Scientist: How does an antibody grip a surface where lysines and arginines sit beside exposed aromatic and aliphatic side chains? That is the problem at this site on an AbiEi antitoxin, a transcriptional regulator of a type IV toxin-antitoxin system from the Microgenomates group.

The target sequence, possibly a single domain, is: MKNLTYSLNKLPQTVFTTREIALILGETNSDIVKSKINYYVKRGEIFALRRGMYAKDSTFSECEMITKLYTPSYISFETILSKNGVVFQYDSRIHAASYLTREITVGTIKIYYKKIKAEILTNPMGIGYENYFPEATVERAFLDTIYCYGKRQFDNVEPIDFEKCEDMLSIYEEKITKEDIQSYAHNK

The starting antibody Fv is: VH: QVHLVQSGAEVKKPGASVKVSCKASGYTFIYYLIHWVRQAPGQRLEWMGWIDMYTGEARYSQKFQDRVTITRDTSASTAYMELSSLRSEDTAVYYCALIGDEEGMTARDIWGQGTMVTVSS VL: DIVMTQSPDSLAVSLGERATINCKSSQNHLSSLIALLKFAWYQQKPGQPPKLLFYWASTRASGVPDRFSGSGSGTDFTLTISSLQAEDVAVYYCHQSFKGLQTFGGGTKVEIK

Predicted complex (target, then binder):
């Protein structure tokens, strides 16, 4: 029998779905996969976050969980803008782009999913995986915010590379114009 | 149907040991834990430990670890809990249990019928 | 070590009235989400083993009537019986497991007033 805990500890991710575990175990029978998962959970070696989603220890990445709860999705908006010093206002919610709009709480973690058009949601430009979950660059998060919420005032636009913003405008099908971007660049 | 069937009631003197058995029948998975939980009359449930029926590894509550030994016989699908150096406060019903399924294959626990152990002088 | 504190110790409620049982876990750090998902409620009648009512704090076990509801987050959990029936007279226990260790609350005895 393949030792699941050993296999997961070799991987950099901290959150896994039942399907991902099935692939890691090389097991096609769903009842066997579920029985093995339950066994490792009951031993306290892996942790159930919810049905179908598991952490390899108690210090899992919240953003890995968030982007696996509703798929496809990626971390964007206020979460990325605040992380990069573009907005200073505190928001305790973690913001993600998704196929639906929904606010949920998981434990003490508050999550806000904002629906964005499917063609934008699935476009890989400005979406990275450096932290093992889909995450917008500051430029992509800036554009997503304008697209979903309209033009607004930002506390600090210095971190934003406006040439990169212009390179991504086609994603938004003329809903954001070069003139929109240039108005922000003048304040830089 | 899945059942946990325990051995019968026991009467013991202080200082003796008791060994309670728990047979799992109708259960087809080989990777499972059997938990042991006791309840003195009018008192709360107290978890004593579990046994891994596949590997034979046991884990114990800190309260009981010095006096409890949990073992299994894989071929008989049977777990055993032995409590030594019995005292009158060990008078209780002792349960074995399969604690809840996390993947929802079954949403309920399976508990044995309980074994009354009476410790009296 | 997790300590589970139930309140009240006993509760007398008229038939058809609401009964509310609280449980507080000593778990107090960021991984309380995992502790919440390992939280359960049990019902125990005299001479019987405990019966699972809820797992993952609010997910109803098979065969549990709709009048029972479980809720809670963080360290505070509640079991509610919206309209008490005679067959609901029992002792109710909260339960939490973490890293394979199991902890039960002290129990709440529910009686008819």
């Amino acid at each position: 029998m393949k030792n699941l805990t050993y296999s997961l500890n070799k991987l950099p991710q901290t959150v896994f779905t039942t399907r991902e575990i099935a692939l890691i175990l090389g097991e096609t029978n769903s009842d066997i996969v579920k029985s093995k998962i339950n066994y490792y959970v009951k031993r306290g070696e892996i942790f159930a976050l919810r049905r179908g989603m598991y952490a390899k220890d108690s210090t899992f990445s919240e953003c890995e969980m968030i982007t696996k709860l509703y798929t496809p999705s990626y971390i964007s908006f206020e979460t990325i803008l605040s992380k990069n010093g573009v907005v200073f206002q505190y928001d305790s919610r973690i913001h993600a782009a998704s196929y639906l709009t929904r606010e949920i709480t998981v434990g003490t973690i508050k999550i806000y999913y904002k629906k964005i058009k499917a063609e934008i949601l699935t476009n890989p430009m400005g979406i990275g995986y450096e932290n093992y979950f889909p995450e917008a660059t500051v430029e992509r998060a800036f554009l997503d915010t304008i697209y979903c919420y309209g033009k607004r005032q930002f506390d600090n636009v210095e971190p934003i590379d406006f040439e990169k913003c212009e390179d991504m405008l086609s994603i938004y099908e003329e809903k954001i114009t070069k003139e929109d971007i240039q108005s922000y660049a003048h304040n830089k | 149907q899945v059942h946990l069937v325990q051995s019968g009631a026991e009467v013991k003197k202080p200082g003796a040991s008791v060994k309670v058995s728990c047979k799992a029948s109708g259960y087809t998975f080989i990777y499972y834990l059997i938990h042991w939980v006791r309840q003195a009359p009018g008192q709360r449930l107290e978890w004593m430990g579990w046994i891994d029926m596949y590997t034979g590894e046991a884990r114990y509550s800190q309260k009981f670890q010095d006096r409890v030994t949990i073992t299994r016989d894989t071929s008989a699908s049977t777990a055993y809990m032995e409590l030594s150096s019995l005292r009158s406060e060990d008078t209780a019903v002792y349960y074995c249990a399969l604690i809840g399924d996390e993947e929802g294959m079954t949403a309920r626990d399976i508990w044995g019928q309980g074994t009354m152990v009476t410790v009296s002088s | 070590d997790i300590v589970m504190t139930q309140s009240p110790d006993s509760l007398a409620v008229s038939l058809g009235e609401r009964a509310t049982i609280n449980c507080k876990s000593s778990q107090n750090h960021l991984s309380s989400l995992i502790a919440l998902l390992k939280f359960a409620w049990y019902q125990q009648k005299p001479g019987q083993p405990p019966k699972l009512l809820f797992y993952w704090a609010s997910t109803r076990a098979s065969g549990v009537p709709d009048r029972f509801s479980g809720s809670g987050s963080g360290t505070d959990f509640t079991l509610t019986i919206s309209s008490l029936q005679a067959e609901d007279v029992a002792v109710y226990y909260c339960h939490q497991s973490f890293k394979g260790l199991q902890t039960f609350g002290g129990g709440t005895k529910v009686e008819i007033k």

Colleague: The structures and binding changes here are all computed predictions, not experimental observations. Numbering runs sequentially along each chain. H: and L: mark the antibody's heavy and light chains, and unprefixed residues belong to the target. Each variant is compared with the current lead, initially the starting Fv.

Scientist: What does H:p.Glu102Gln in CDR-H3 do? The glutamate forms a salt bridge with Lys42, packs against Val41 and Lys42, and hydrogen-bonds to Asn38 through its backbone.

Colleague: The variant is less likely to bind, by the model. Its pose is uncertain, but glutamine keeps the shape without the charge, so losing the salt bridge is a plausible cause.

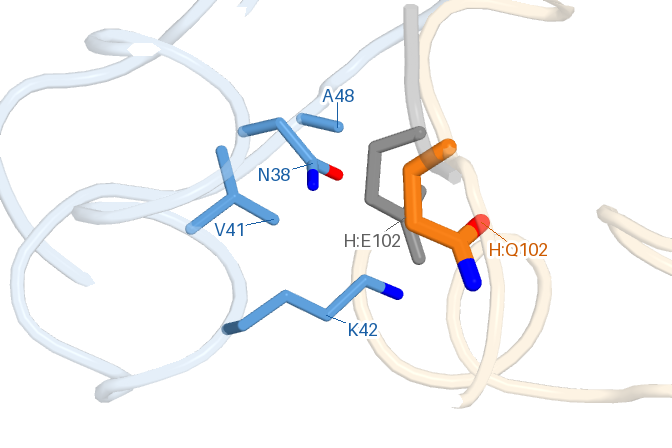
H:p.Glu102Gln near Asn38, Val41 and Lys42, with the old side chain gray, the new one orange and target residues blue. The close-ups each come from a single predicted structure, whose polar contacts are dashed; the description keeps to bonds found in a majority of the models.

Scientist: And H:p.Asp52Leu in CDR-H2? The aspartate pairs with the charge of Arg43, and both hydrogen-bonds to and rests against Tyr39.

Colleague: By the model, binding becomes far less likely. No reliable pose emerges. Leucine can form neither polar interaction and probably leaves the target's arginine short of a partner.

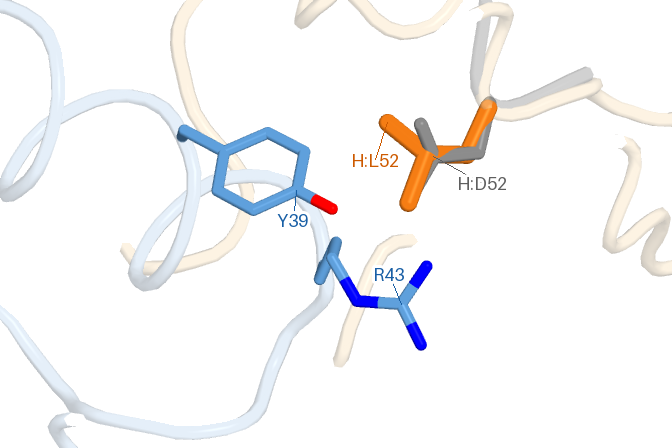
H:p.Asp52Leu beside Tyr39 and Arg43, overlaid on the earlier design's pose.

Scientist: In the same loop, H:Tyr54 only grazes Met1 and Tyr39. What about H:p.Tyr54Met?

Colleague: The model makes this variant less likely to bind and cannot place it confidently. Such faint contacts don't explain the loss, though the ring may help shape the loop.

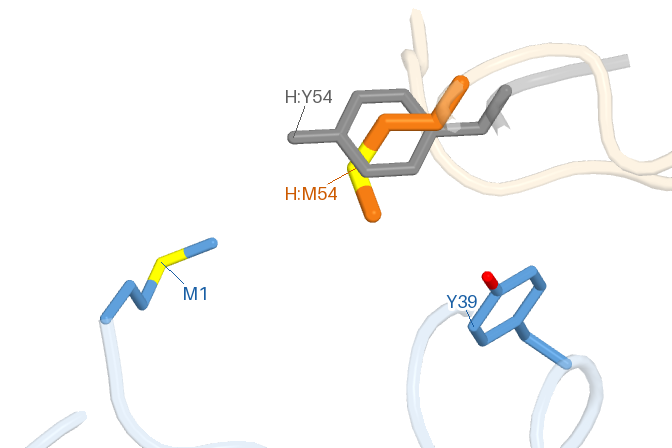
H:p.Tyr54Met with target Met1 and Tyr39.

Scientist: Its neighbour H:Thr55 brushes Tyr39 and Arg43. How does H:p.Thr55Asp fare?

Colleague: It is far less likely to bind, by the model, and its placement is unresolved. An acid near Arg43 might seem attractive, but H:Asp52 and H:Glu57 already pair with that arginine. Another could crowd like charges or disturb the loop.

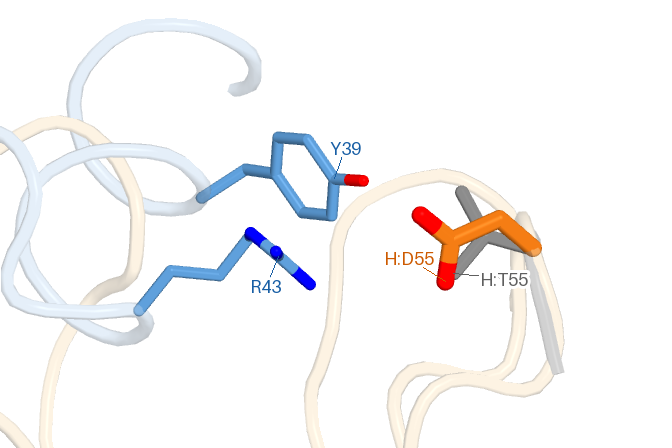
H:p.Thr55Asp near Tyr39 and Arg43, superposed on the earlier design's pose.

Scientist: H:Arg59, also in CDR-H2, hydrogen-bonds to the backbone of Arg43 while sitting near its positive charge. What happens with H:p.Arg59Gln?

Colleague: Binding is less likely, by the model, with no dependable pose. Glutamine removes the repulsion but may be too short to keep the backbone hydrogen bond.

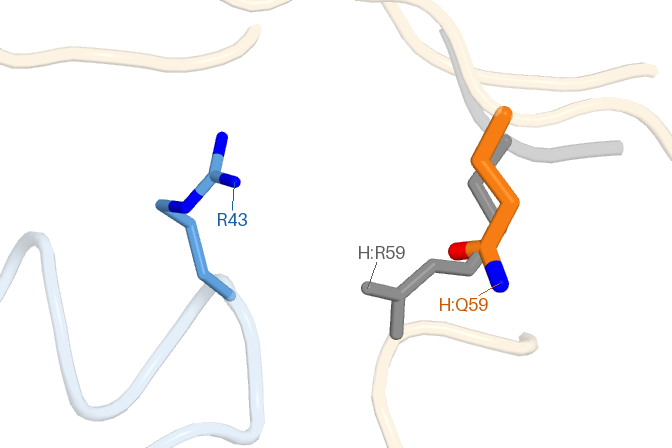
H:p.Arg59Gln next to target Arg43.

Scientist: Back at the glutamate that pairs with Lys42 and touches Asn38 and Val41, what about H:p.Glu102Asn?

Colleague: The model rates it less likely to bind. Asparagine keeps the backbone bond to Asn38 and the packing on Val41, but loses Lys42. Both neutral amides fall short, which suggests that the charge helps in this design.

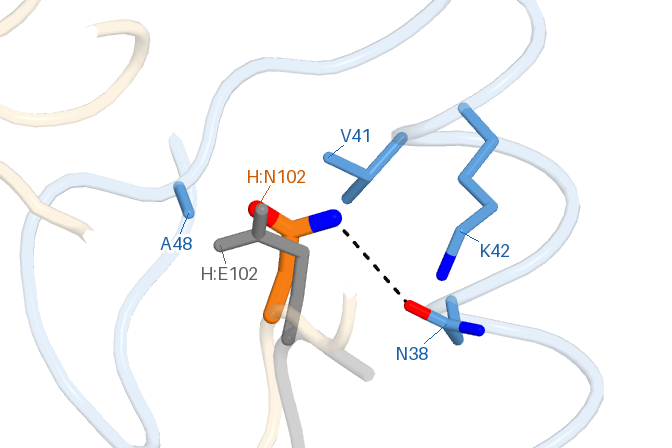
H:p.Glu102Asn with Asn38, Val41, Lys42 and Ala48.

Scientist: H:Leu33 in CDR-H1 lies against Lys42 and Arg43. What does H:p.Leu33Asn do?

Colleague: That variant is far less likely to bind, by the model, and has no trustworthy pose. Lysine and arginine have hydrocarbon stems, which leucine probably covers better than a polar amide can.

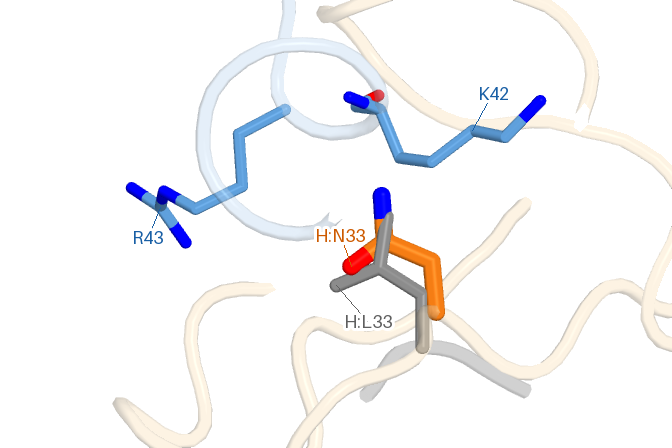
H:p.Leu33Asn by Lys42 and Arg43, laid over the earlier design's pose.

Scientist: And H:p.Leu33Val, against those same stems?

Colleague: Again the model finds binding far less likely and the pose uncertain. Hydrophobicity alone seems insufficient: valine is shorter, branches close to the backbone and may not reach.

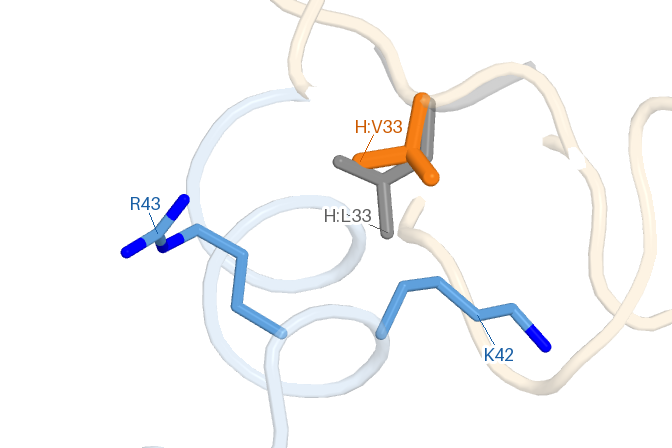
H:p.Leu33Val with Lys42 and Arg43, shown on the earlier design's pose.

Scientist: In CDR-L3, L:Lys99 packs against Phe47. What comes of L:p.Lys99Phe?

Colleague: By the model, it is far less likely to bind. With no settled pose, the reason is unclear. A rigid ring may not fit where a flexible lysine lies, even beside an aromatic partner.

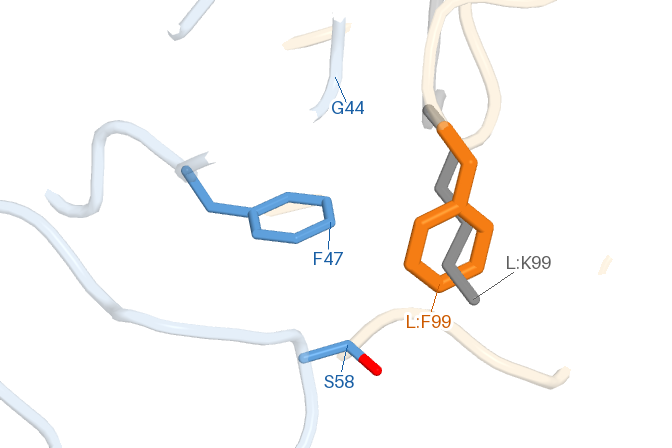
L:p.Lys99Phe near Gly44, Phe47 and Ser58.

Scientist: H:Glu103 in CDR-H3 hydrogen-bonds to the target's Thr18 and Tyr54, and packs against Lys34, Ile37 and that tyrosine. How about H:p.Glu103Trp?

Colleague: This one is less likely to bind, by the model, and cannot be positioned reliably. Tryptophan probably adds awkward bulk while giving up the carboxylate's hydrogen bonds.

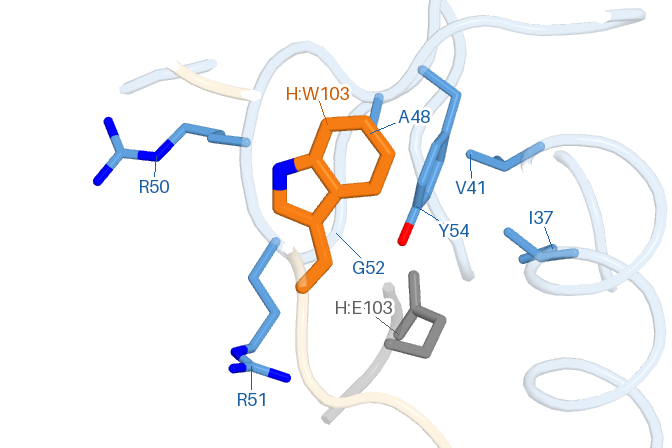
H:p.Glu103Trp among Ile37, Val41, Arg51 and Tyr54, overlaid on the earlier design's pose.

Scientist: What if the leucine lying on Lys42 and Arg43 becomes aromatic, in H:p.Leu33Phe?

Colleague: The model says far less likely to bind, again without a credible pose. Polar, smaller and larger replacements all fare badly, suggesting a snug nonpolar space that suits leucine's shape.

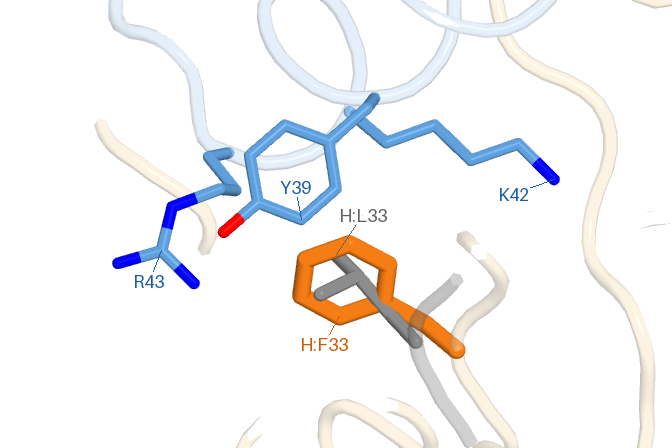
H:p.Leu33Phe with Tyr39, Lys42 and Arg43.

Scientist: L:Leu37 in CDR-L1 rests on Leu49, in a target strand. What does L:p.Leu37Arg do?

Colleague: The variant is more likely to bind, by the model, and becomes the current lead. Arginine still packs on Leu49 and adds a hydrogen bond to its backbone. That combination of nonpolar stem and polar tip probably explains the gain. Elsewhere, H:Glu102 loses its packing on Val41, and H:Glu103 its packing on Lys34.

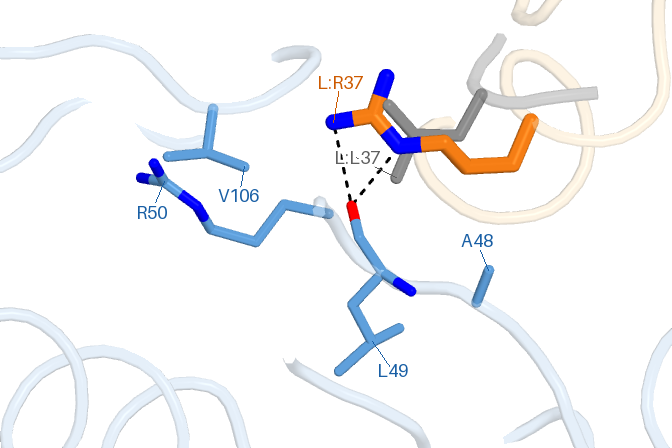
L:p.Leu37Arg beside Ala48, Leu49, Arg50 and Val106.

Scientist: On that lead, what about H:p.Arg59Ile, replacing the arginine that bonds to the Arg43 backbone?

Colleague: Binding is less likely, by the model. Isoleucine makes no lasting target contact, although H:Glu102 regains Val41 and L:Arg37 now touches Ala48 and Arg50. Together with the glutamine result, this suggests that the hydrogen bond outweighs the nearby like charge.

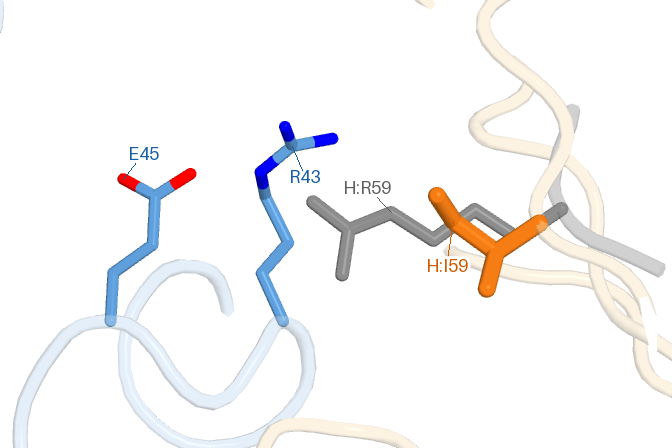
H:p.Arg59Ile near Arg43 and Glu45.

Scientist: H:Tyr31 in CDR-H1 packs against Lys36 and Tyr39. How does H:p.Tyr31His compare?

Colleague: The model judges it less likely to bind. Histidine keeps Tyr39 but loses Lys36, so the smaller ring probably covers too little of the helix. CDR-H3 contacts also shift, complicating that reading: H:Glu102 packs on Asn38, and H:Glu103 trades the target's Tyr54 for packing and a salt bridge with Arg51.

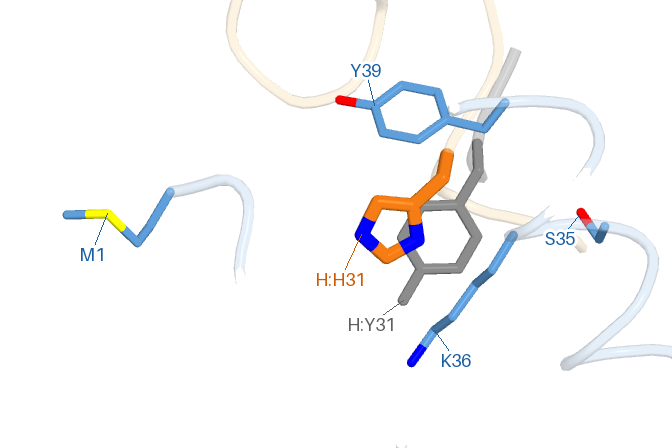
H:p.Tyr31His with Met1, Ser35, Lys36 and Tyr39.

Scientist: Nearby, H:Phe29 leans on Ser35. What happens with H:p.Phe29Ser?

Colleague: By the model, this variant is more likely to bind, so it takes over as the current lead, retaining L:Arg37. The new serine hydrogen-bonds to Ser35, and L:Leu33 gains packing on Ile109. A small hydroxyl plausibly suits this polar spot better than a large hydrophobic ring.

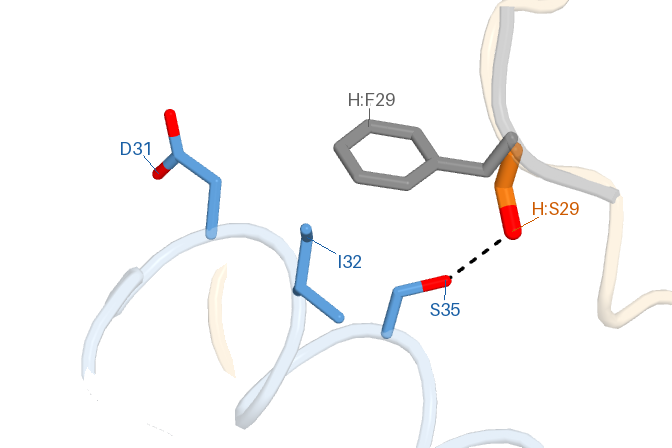
H:p.Phe29Ser near Asp31, Ile32 and Ser35.

Scientist: In the current lead, L:Lys38 of CDR-L1 touches Phe47. What about L:p.Lys38Asn?

Colleague: It is more likely to bind, by the model, and the swap is carried forward. Asparagine itself has no persistent target contact. L:Phe98 now packs on Phe47 and Ser58, and H:Trp50 on Arg43, while L:Ile34 loses Leu49. The benefit looks indirect: removing a long, positive side chain may let neighbours settle closer.

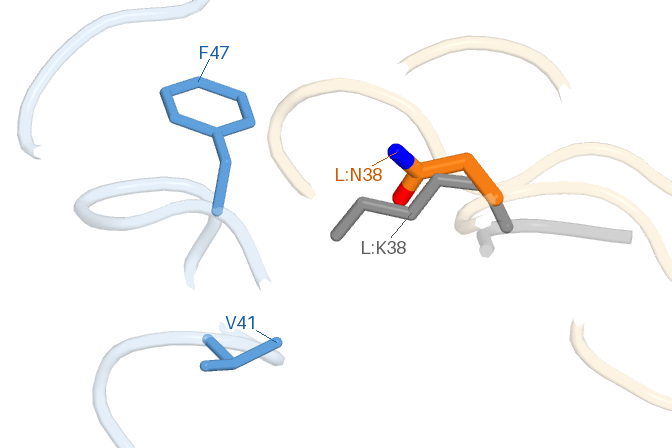
L:p.Lys38Asn with target Val41 and Phe47.

Scientist: Which design comes out best overall?

Colleague: The one combining L:p.Leu37Arg, H:p.Phe29Ser and L:p.Lys38Asn. By the model, it is far more likely to bind than the starting Fv, and its interface is confidently predicted.

Its sequence is: VH: QVHLVQSGAEVKKPGASVKVSCKASGYTSIYYLIHWVRQAPGQRLEWMGWIDMYTGEARYSQKFQDRVTITRDTSASTAYMELSSLRSEDTAVYYCALIGDEEGMTARDIWGQGTMVTVSS VL: DIVMTQSPDSLAVSLGERATINCKSSQNHLSSLIALRNFAWYQQKPGQPPKLLFYWASTRASGVPDRFSGSGSGTDFTLTISSLQAEDVAVYYCHQSFKGLQTFGGGTKVEIK

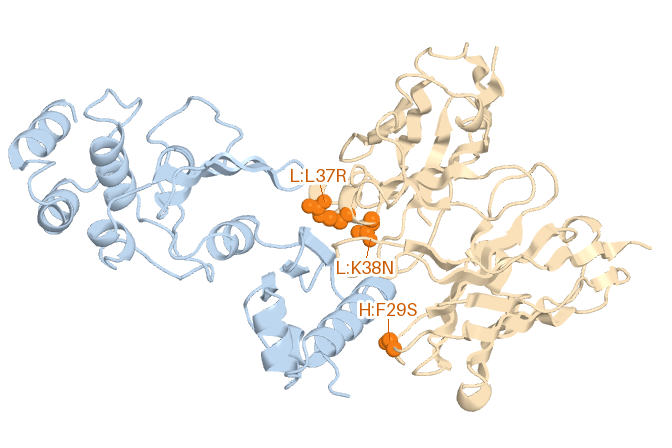
The whole final complex, with the target pale blue, the binder pale orange and side chains that differ from the start as orange spheres.

Scientist: So what does this target want from a binder?

Colleague: On the helix, the predictions favor acids at H:Asp52 and H:Glu57 around Arg43, with H:Arg59 reaching its backbone and H:Trp50 packing against it. They favor leucine at H:Leu33 against Tyr39, Lys42 and Arg43, a broad ring at H:Tyr31, and a small hydrogen-bonding residue at H:Ser29. H:Gly100 bonds to Lys42 through its backbone. H:Glu102 and H:Glu103 fare better than their replacements in the starting design, but neither shows a steady contact in the final one, so their role is less certain.

On the strands and adjoining loops, the predictions favor nonpolar packing: L:Leu33 and L:Ile34 around Phe60, L:Phe98 and the stem of L:Lys99 on Phe47, and L:Trp56 on Ala48 and Arg50. L:Arg37 adds a long hydrogen-bond donor for the Leu49 backbone, and a shorter, neutral side chain is preferred at L:Asn38.

They argue against resizing H:Leu33 or making it polar, stripping Arg43 of its partners, adding an acid at H:Thr55, giving up the ring of H:Tyr54, or putting bulky aromatics at L:Lys99 or H:Glu103. Around this basic site, reach and fit appear to matter as much as charge.